Researcher: The surface this nanobody covers on a bacterial ester cyclase is a stretch of strands, edged by helices and loops, that mixes small hydrophobic side chains with charged ones.

The target sequence: MTDARTVIDAHIDAFNTREPANEPWSSDAELIAPGGSFAGRDQVLGFLSVFQGAFPDGRLSVHSYVIDAEHASVEGVFAGVHDGVLQSPQGAVDPTGRSVTFRWSATYGVRGSELVSEHLYFDQLDFLGQLGLLPG

The starting nanobody: ELQLVESGGGLVQAGGSLTVSCAASGDTSNIYWMGWSRQAPGKERELVAEILRRGIIVYADTVKGRFTISRDNAKNTLYLQMNSLKPEDTAMYYCAADTRLSDGKFKHHWGQGTQVTVSG

The two are predicted to dock like this:
């Protein structure tokens, strides 16, 4: 039986290596993030690809896990350089060359060897501020 | 064919200091990420510190302020300076590196590890 940590680590590794075929997202997965909701494996991968595209060498790291049988909560960091186009609801943002390091947390739902949900939290104001994208 | 070899592990008293190093050889030109992870007996492997392009550095909360990661590009060597060591820092310490491939994917490389034991 695959434990929740193993499934989450498989996701983190697949994200960091740019291997979407290795992602453990189920076909009926959901992801809820500060900027929107994504239903199904393809939309979840699409959401993740926004960060991978904007930050070609960006990485997720997990610093702590709180795990029970069907759920896990994690805290981590995303770090990278904004060298790609960032797709946003207001349009594409050209590379700024700026670096970001921001903390994120998520609660994952796990079913067998698959991720079925992620509820993702991070400070969007901090993220945009680091990129120099805040008004004023 | 990037190769990673850790060294510098050993036995140290609590409160002491130790530096571990990781020599990279082979094709080092495409390294975009290097890092240290550790695994204590009966525990899961955990990230300790990492260094990305342009010198972005990330530390695990449990070591921040005590450990310093650095890289010497001329020697292709990654270092982890560990100060104020505690018994809970006892673990096998693994070096890792990712190299960027031409299609935008990355390839993982791992060393064999070096044992750090903190007594007292």
């Amino acid at each position: 039986m695959t434990d929740a940590r193993t499934v989450i680590d498989a996701h983190i590794d697949a994200f960091n290596t740019r291997e979407p075929a290795n992602e453990p997202w189920s076909s009926d997965a959901e992801l809820i993030a500060p900027g929107g909701s994504f239903a199904g494996r393809d939309q979840v991968l699409g959401f993740l690809s926004v960060f991978q595209g904007a930050f070609p060498d960006g990485r997720l790291s997990v610093h702590s896990y709180v795990i029970d049988a069907e759920h896990a909560s994690v805290e981590g960091v995303f770090a990278g350089v904004h060298d790609g186009v960032l797709q946003s609801p207001q349009g594409a943002v050209d590379p700024t060359g700026r670096s970001v390091t921001f903390r994120w947390s998520a609660t994952y739902g796990v079913r067998g060897s698959e991720l079925v949900s992620e509820h993702l939290y991070f400070d969007q104001l901090d993220f945009l501020g680091q990129l120099g994208l805040l008004p004023g | 064919e990037l190769q990673l070899v850790e060294s510098g592990g050993g036995l140290v008293q609590a409160g002491g200091s130790l530096t571990v190093s990781c020599a990279a050889s082979g094709d080092t030109s495409n390294i975009y990420w290097m890092g240290w992870s550790r695994q204590a007996p009966g525990k899961e492997r955990e990230l300790v510190a990492e260094i990305l392009r342009r010198g972005i550095i990330v530390y695990a909360d449990t070591v921040k302020g005590r450990f310093t990661i650095s890289r010497d590009n001329a020697k292709n060597t990654l270092y982890l300076q560990m100060n104020s060591l505690k018994p809970e820092d006892t673990a096998m310490y693994y070096c890792a590196a990712d190299t960027r491939l031409s299609d935008g994917k990355f390839k993982h490389h791992w060393g064999q590890g070096t044992q750090v034991t903190v007594s007292g």

Modeller: Every structure and outcome here comes from a prediction model, with no binding measurements behind it. Numbering runs sequentially along each chain, not by an antibody scheme. Each design is built on and compared with the parent, the best design so far.

Researcher: Does Glu50Asp/Arg53Lys/Ile56Gly in the binder's CDR2 enhance affinity, leave it alone or harm it?

Modeller: It is predicted to do great harm. Asp50 still bonds with target Arg59 and Ser61, but Lys53 loses the salt bridges to target Asp57 and Asp83, and Gly56 gives up packing against target Gly80 and Ser99. No single change can be blamed.

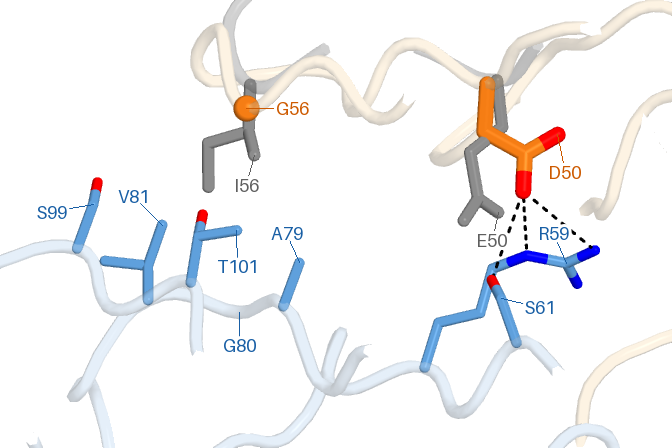
Glu50Asp and Ile56Gly, with old side chains gray, new ones orange, and target residues including Arg59, Ser61 and Ser99 blue. Only one of the repeated predictions is pictured each time, with dashes for its possible hydrogen bonds; the text goes by what most predictions agree on, which may be fewer bonds.

Researcher: Would Trp33Glu/Leu52Tyr/His108Asn outcompete the parent?

Modeller: No, it is expected to lose badly. In the parent, Trp33 and Leu52 lie against target Arg59, and His108 hydrogen-bonds to target Asp13. The variant cannot be placed reliably on the target, so its contacts are unknown.

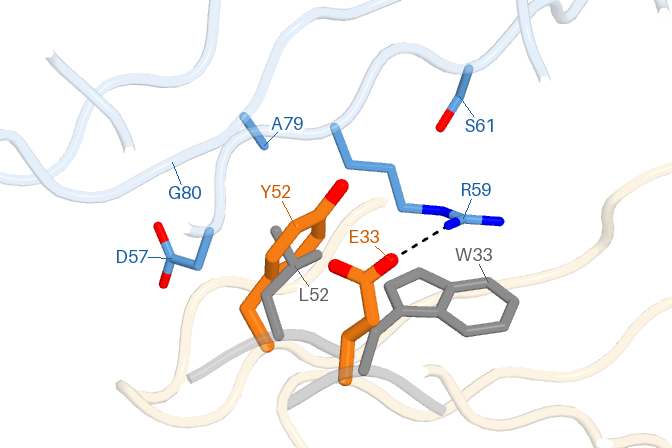
Leu52Tyr and Trp33Glu near target Asp57, Arg59 and Ala79.

Researcher: If I drop Asp98Trp, in CDR3, do I miss a better binder?

Modeller: No, predicted binding is about the same. A salt bridge to target Arg59 gives way to packing against target Asp13, Asn16, Thr17 and Arg59, while binder Arg53 loses its salt bridges. Gains and losses may cancel.

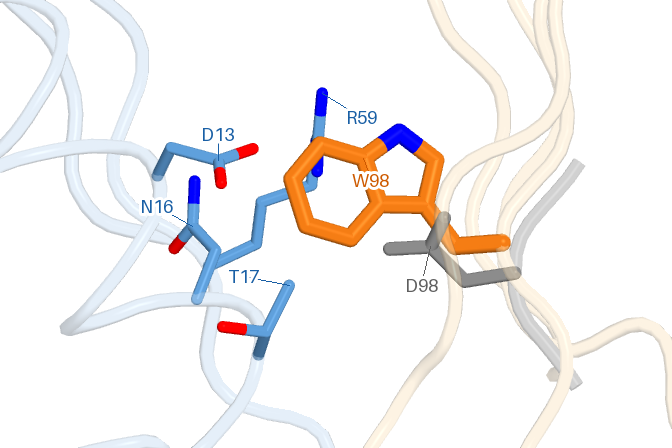
Asp98Trp with target Asp13, Asn16, Thr17 and Arg59.

Researcher: How would you classify Arg53Tyr?

Modeller: Detrimental, in the prediction. Arginine pairs with target Asp57 and Asp83 and touches Val81, whereas tyrosine only rests against Asp57. Losing a positive charge beside these acidic loops probably costs this parent.

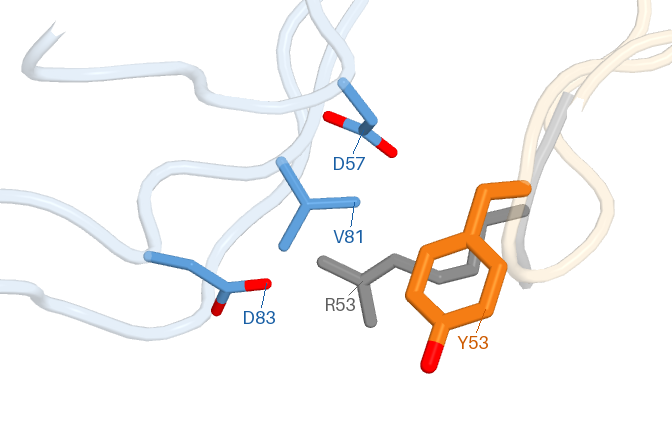
Arg53Tyr with target Asp57, Val81 and Asp83.

Researcher: Would Arg54Phe, next door, beat the parent?

Modeller: No, its modelled binding is far weaker. The ring keeps contact with target Val81 but cannot replace arginine's salt bridge to target Asp83 or its hydrogen bond to the Gly97 backbone.

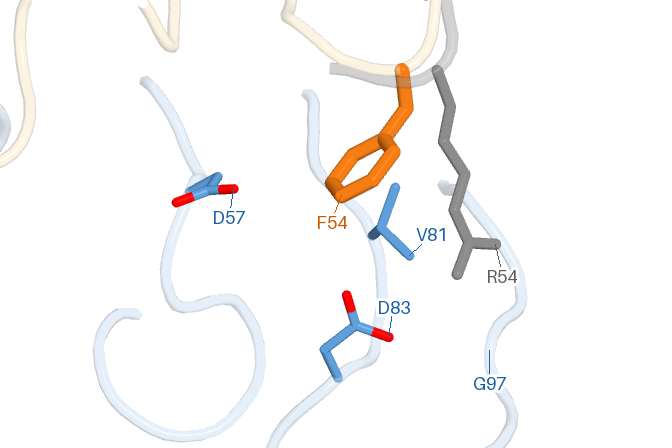
Arg54Phe with target Val81, Asp83 and Gly97.

Researcher: Would leaving out Tyr32Arg, in CDR1, mean missing a better binder?

Modeller: Yes, it is predicted to bind better, and it becomes the parent. Like tyrosine, arginine lies against target Asp57, but it adds hydrogen bonds to the target backbone at Asn16 and Gly58. Binder Arg100 also gains one to target Pro56. These may outweigh repulsion from target Arg18 and Arg59 nearby.

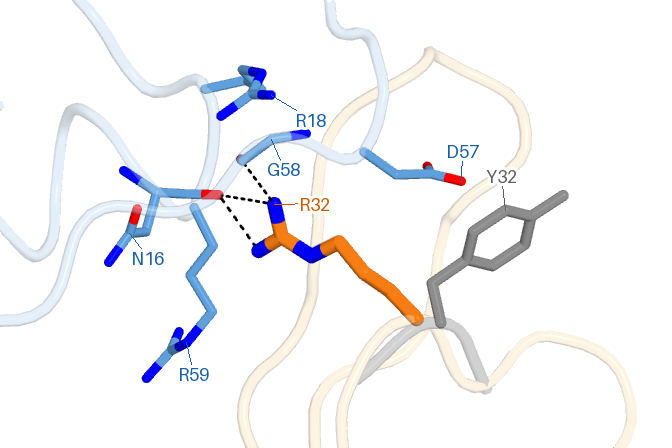
Tyr32Arg with target Asn16, Arg18, Asp57, Gly58 and Arg59.

Researcher: Is Trp33Tyr/Ile56Ser/Tyr59Thr enhancing, neutral or detrimental?

Modeller: Neutral, as computed, so the parent stays. Tyr33 preserves aromatic packing against target Arg59. Ser56 only grazes the strand where isoleucine packs, and binder position 59 hardly reaches target His63 with either side chain.

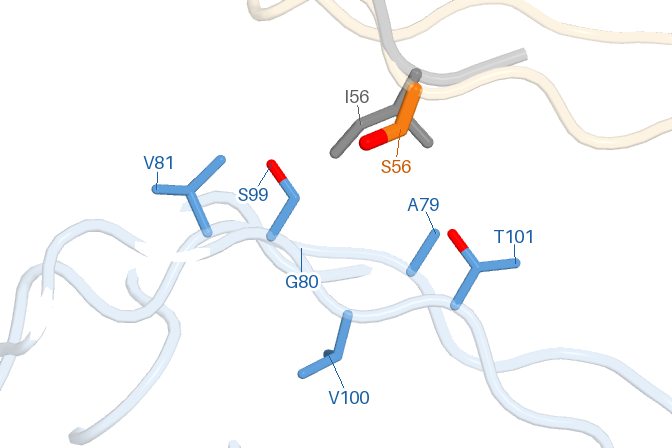
Ile56Ser with target Gly80, Ser99 and Thr101.

Researcher: Could Val58Ile/Arg100Leu/Phe106Thr outcompete the parent?

Modeller: No, it is predicted to fall far behind. Ile58 extends its packing from target Val77 to Ala79, but Leu100 loses the bonds to target Pro56 and Asp57, and Thr106 loses the backbone hydrogen bond to target Thr17 and contact with Arg18. The CDR3 losses are the likelier cause.

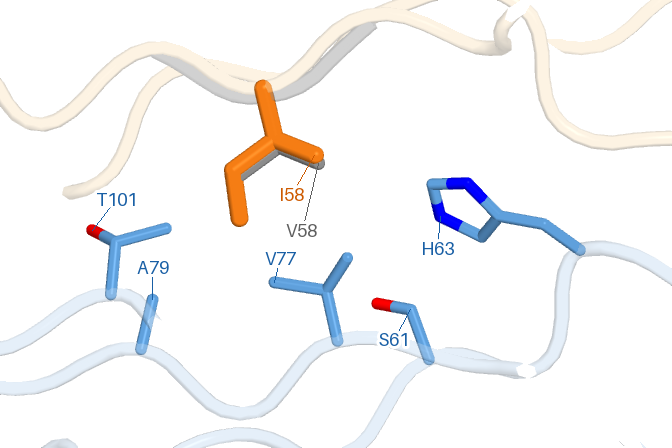
Val58Ile with target His63, Val77 and Ala79.

Researcher: Suppose I skip Gly104Gln, in CDR3. Am I passing up an improvement?

Modeller: No, predicted binding declines. Either residue merely brushes target Arg18, but binder Arg100 loses its hydrogen bond to target Pro56, and binder Lys105 its packing against Arg18. Glycine may allow a loop shape that positions these neighbours.

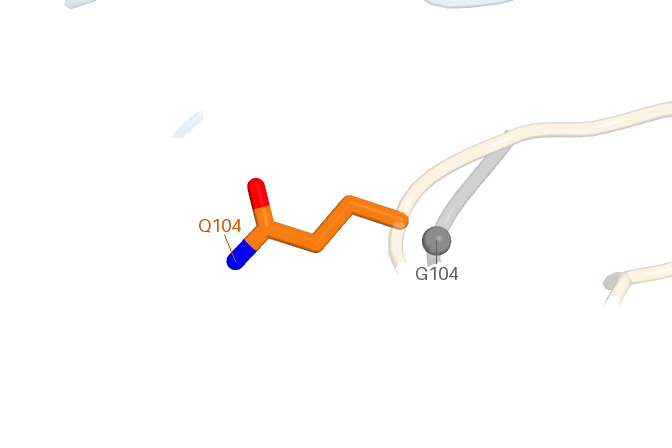
Gly104Gln, with no target residue near enough to draw.

Researcher: Where does Arg54Ser fall: helpful, neutral or harmful?

Modeller: It is modelled as neutral and is not kept. Serine gives up the bonds to target Asp83 and Gly97 and scarcely meets Val81. Those bonds therefore look dispensable here, and phenylalanine's trouble may lie in its hydrophobic bulk, though the parents differ.

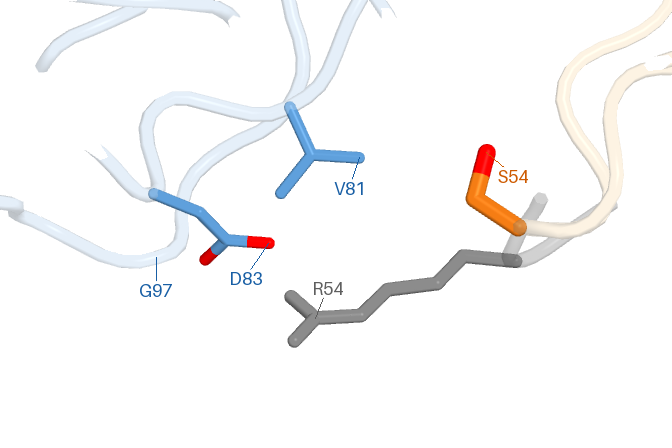
Arg54Ser with target Val81, Asp83 and Gly97.

Researcher: Would Ile56Leu win against the parent?

Modeller: No, it is expected to lose. Leucine keeps the packing against target Gly80 and Ser99 and adds Ala79, so the contacts don't explain the decline.

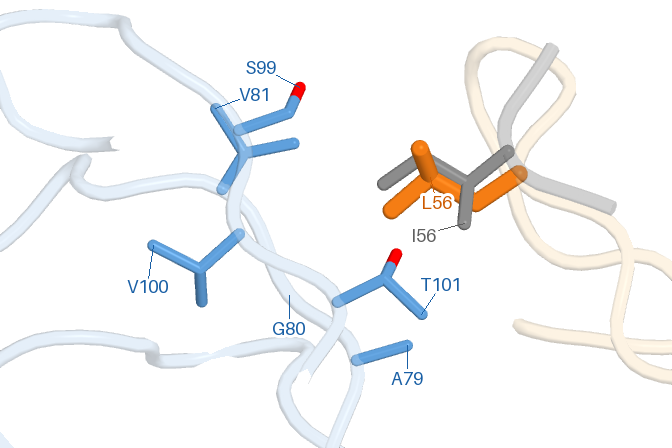
Ile56Leu with target Ala79, Gly80 and Ser99.

Researcher: Does dropping Arg54Leu/Tyr59Leu/Arg100Glu cost me a better binder?

Modeller: No, computed binding falls sharply. Leu54 retains only the contact with target Val81, and Leu59 remains peripheral. Glu100 loses the bonds to target Pro56 and Asp57, and that aspartate may repel it, although its share of the damage isn't isolated.

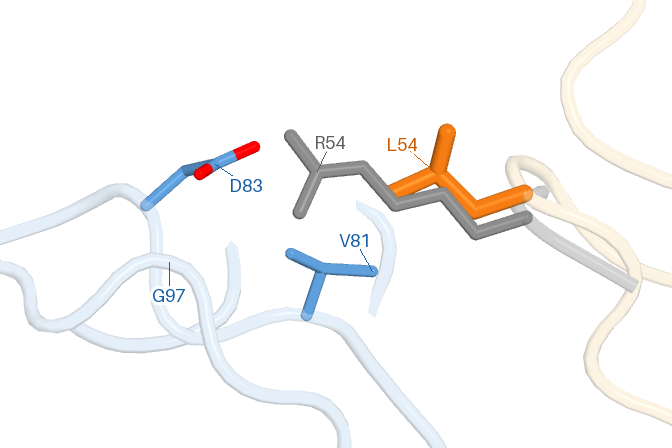
Arg54Leu with target Val81, Asp83 and Gly97.

Researcher: How do you class the effect of Lys105His, in CDR3?

Modeller: Neutral for predicted affinity, so lysine stays. Histidine still lies against target Arg18 and Glu19, exchanging the Glu19 salt bridge for a hydrogen bond to the Arg18 backbone. That seems an even trade.

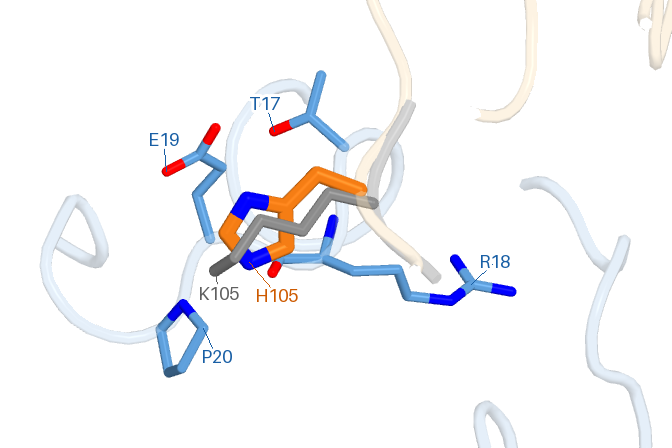
Lys105His with target Arg18 and Glu19.

Researcher: Would Arg53Tyr/Gly104Asp/Phe106Ser displace the parent from the target?

Modeller: No, it is predicted to bind less well. Tyr53 loses the salt bridges to target Asp57 and Asp83, and Asp104 makes little contact. Ser106 keeps the backbone bond to target Thr17 but leaves Arg18. The decline resembles that of Arg53Tyr alone, without clearing the other changes.

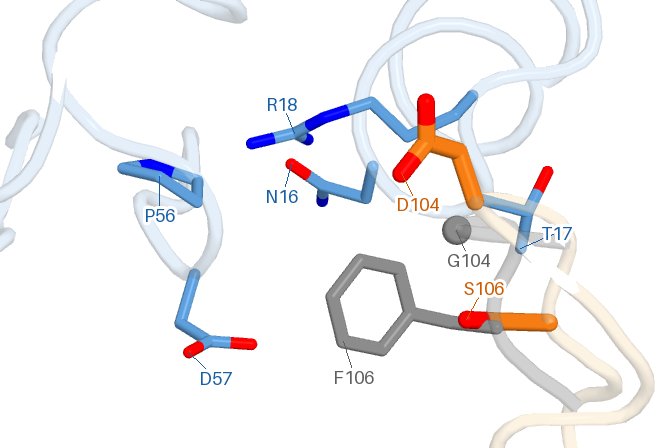
Phe106Ser and Gly104Asp with target Thr17, Arg18 and Asp57.

Researcher: If Glu50Lys comes off the panel, do I lose a better binder?

Modeller: No, its predicted binding is far worse. Glu50 forms a salt bridge with target Arg59, and lysine would bring like charges together. Repulsion is only an inference, since no dependable binding arrangement emerges.

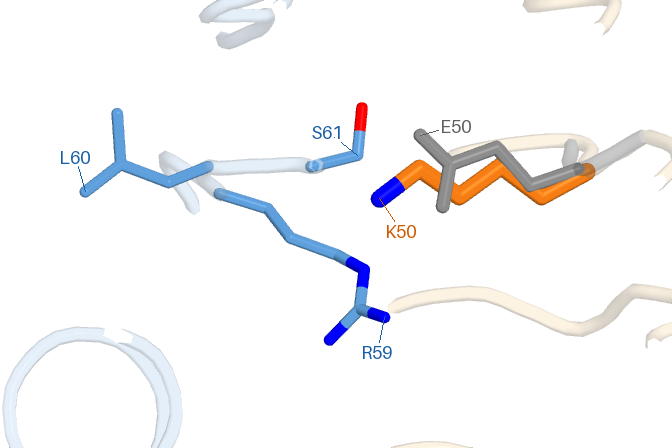
Glu50Lys laid onto the parent's pose, with target Arg59, Leu60 and Ser61.

Researcher: Is Phe106Arg enhancing, neutral or detrimental?

Modeller: Neutral in the model, so it isn't carried forward. Arginine keeps the backbone bond to target Thr17 and adds bonds to target Pro56 and Asp57. However, it sits near the positive target Arg18, and binder Arg32 loses its hydrogen bonds to the target backbone, which may offset the gains.

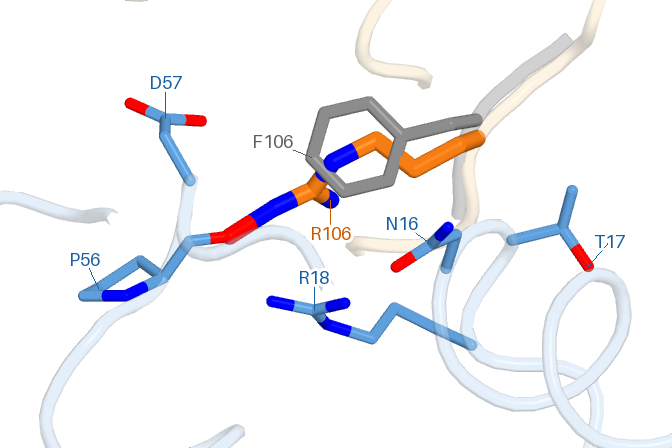
Phe106Arg with target Thr17, Arg18, Pro56 and Asp57.

Researcher: Would Val58Ile on its own outcompete the parent?

Modeller: Yes, it is predicted to, and it becomes the parent. The larger side chain reaches target His63 as well as Val77, plausibly covering the strands better. Binder Glu50 gains hydrogen bonds to target Ser61 and His63, though binder Arg54 and Ile56 lose contacts. This points to the CDR3 changes as the problem in Val58Ile/Arg100Leu/Phe106Thr.

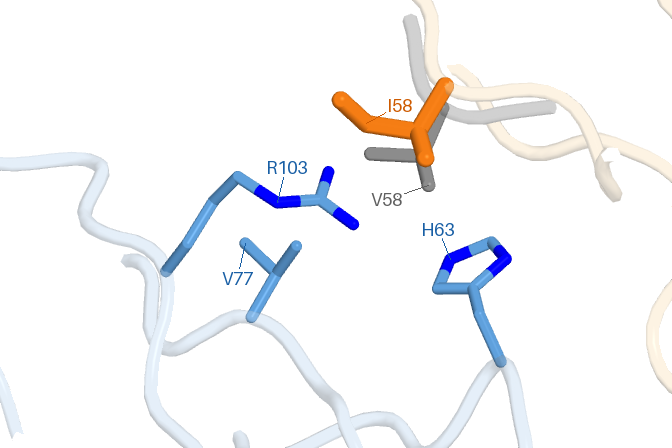
Val58Ile, the old binder laid onto the new pose, with target His63, Val77 and Arg103.

Researcher: Would omitting Leu52Phe/Asp98Trp/His108Ser mean missing a better binder?

Modeller: Yes, predicted binding improves, and all three changes are kept. Leu52 makes only glancing contact in the parent, whereas Phe52 settles against target Asp57 and Val81. Trp98 replaces a salt bridge to target Arg59 with packing, and Ser108 lets go of target Thr17. Binder Arg32 and Trp33 also gain bonds to Asp57. Broader aromatic coverage may help, but no change earns the credit alone, and Asp98Trp by itself is neutral in the starting design.

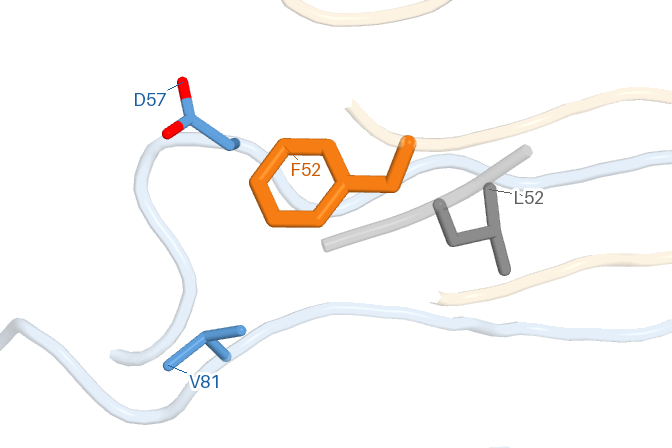
Leu52Phe, the old binder laid onto the new pose, with target Asp57 and Val81.

Researcher: Which design is best overall?

Modeller: The one carrying Tyr32Arg/Leu52Phe/Val58Ile/Asp98Trp/His108Ser. It is predicted to bind far better than the start, with a confidently modelled interface.

Its sequence: ELQLVESGGGLVQAGGSLTVSCAASGDTSNIRWMGWSRQAPGKERELVAEIFRRGIIIYADTVKGRFTISRDNAKNTLYLQMNSLKPEDTAMYYCAAWTRLSDGKFKSHWGQGTQVTVSG

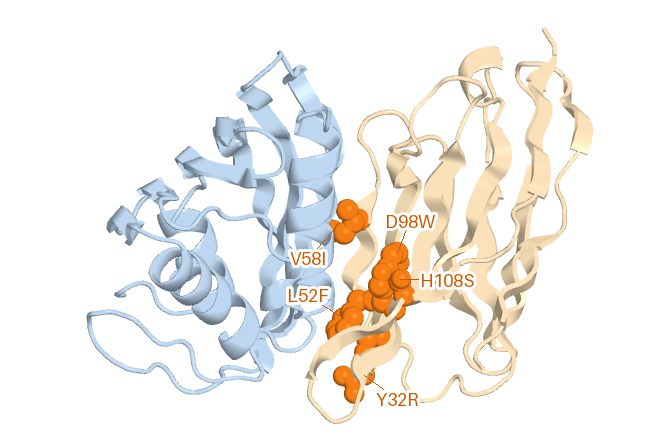
The whole final complex, with the target pale blue, the binder pale orange and side chains that differ from the start as orange spheres.

Researcher: What does this target want from a binder?

Modeller: The predictions favor opposite charges and aromatic packing around target Asp57 and Arg59. Binder Arg32 and Arg100 pair with Asp57, with Phe52 alongside, while binder Glu50 pairs with Arg59, flanked by Trp33 and Trp98. On the strands, they favor isoleucine at binder positions 56 and 58, covering target Val77, Ala79 and Ser99. Arg32 and Ile58 have the clearest support, since each helps as a single change.

In CDR3, they favor glycine at 104 and a residue at 106 that holds the backbone bond to target Thr17, with phenylalanine and arginine doing equally well. The binder also tolerates histidine at 105 and serine at 54.

The changes to avoid, as modelled, are lysine at 50, phenylalanine at 54, leucine at 56 and glutamine at 104. Tyrosine at 53 is unfavorable too, although Arg53 makes no steady contact in the final design. Replacing Arg100 looks risky, but that evidence comes only from combined changes.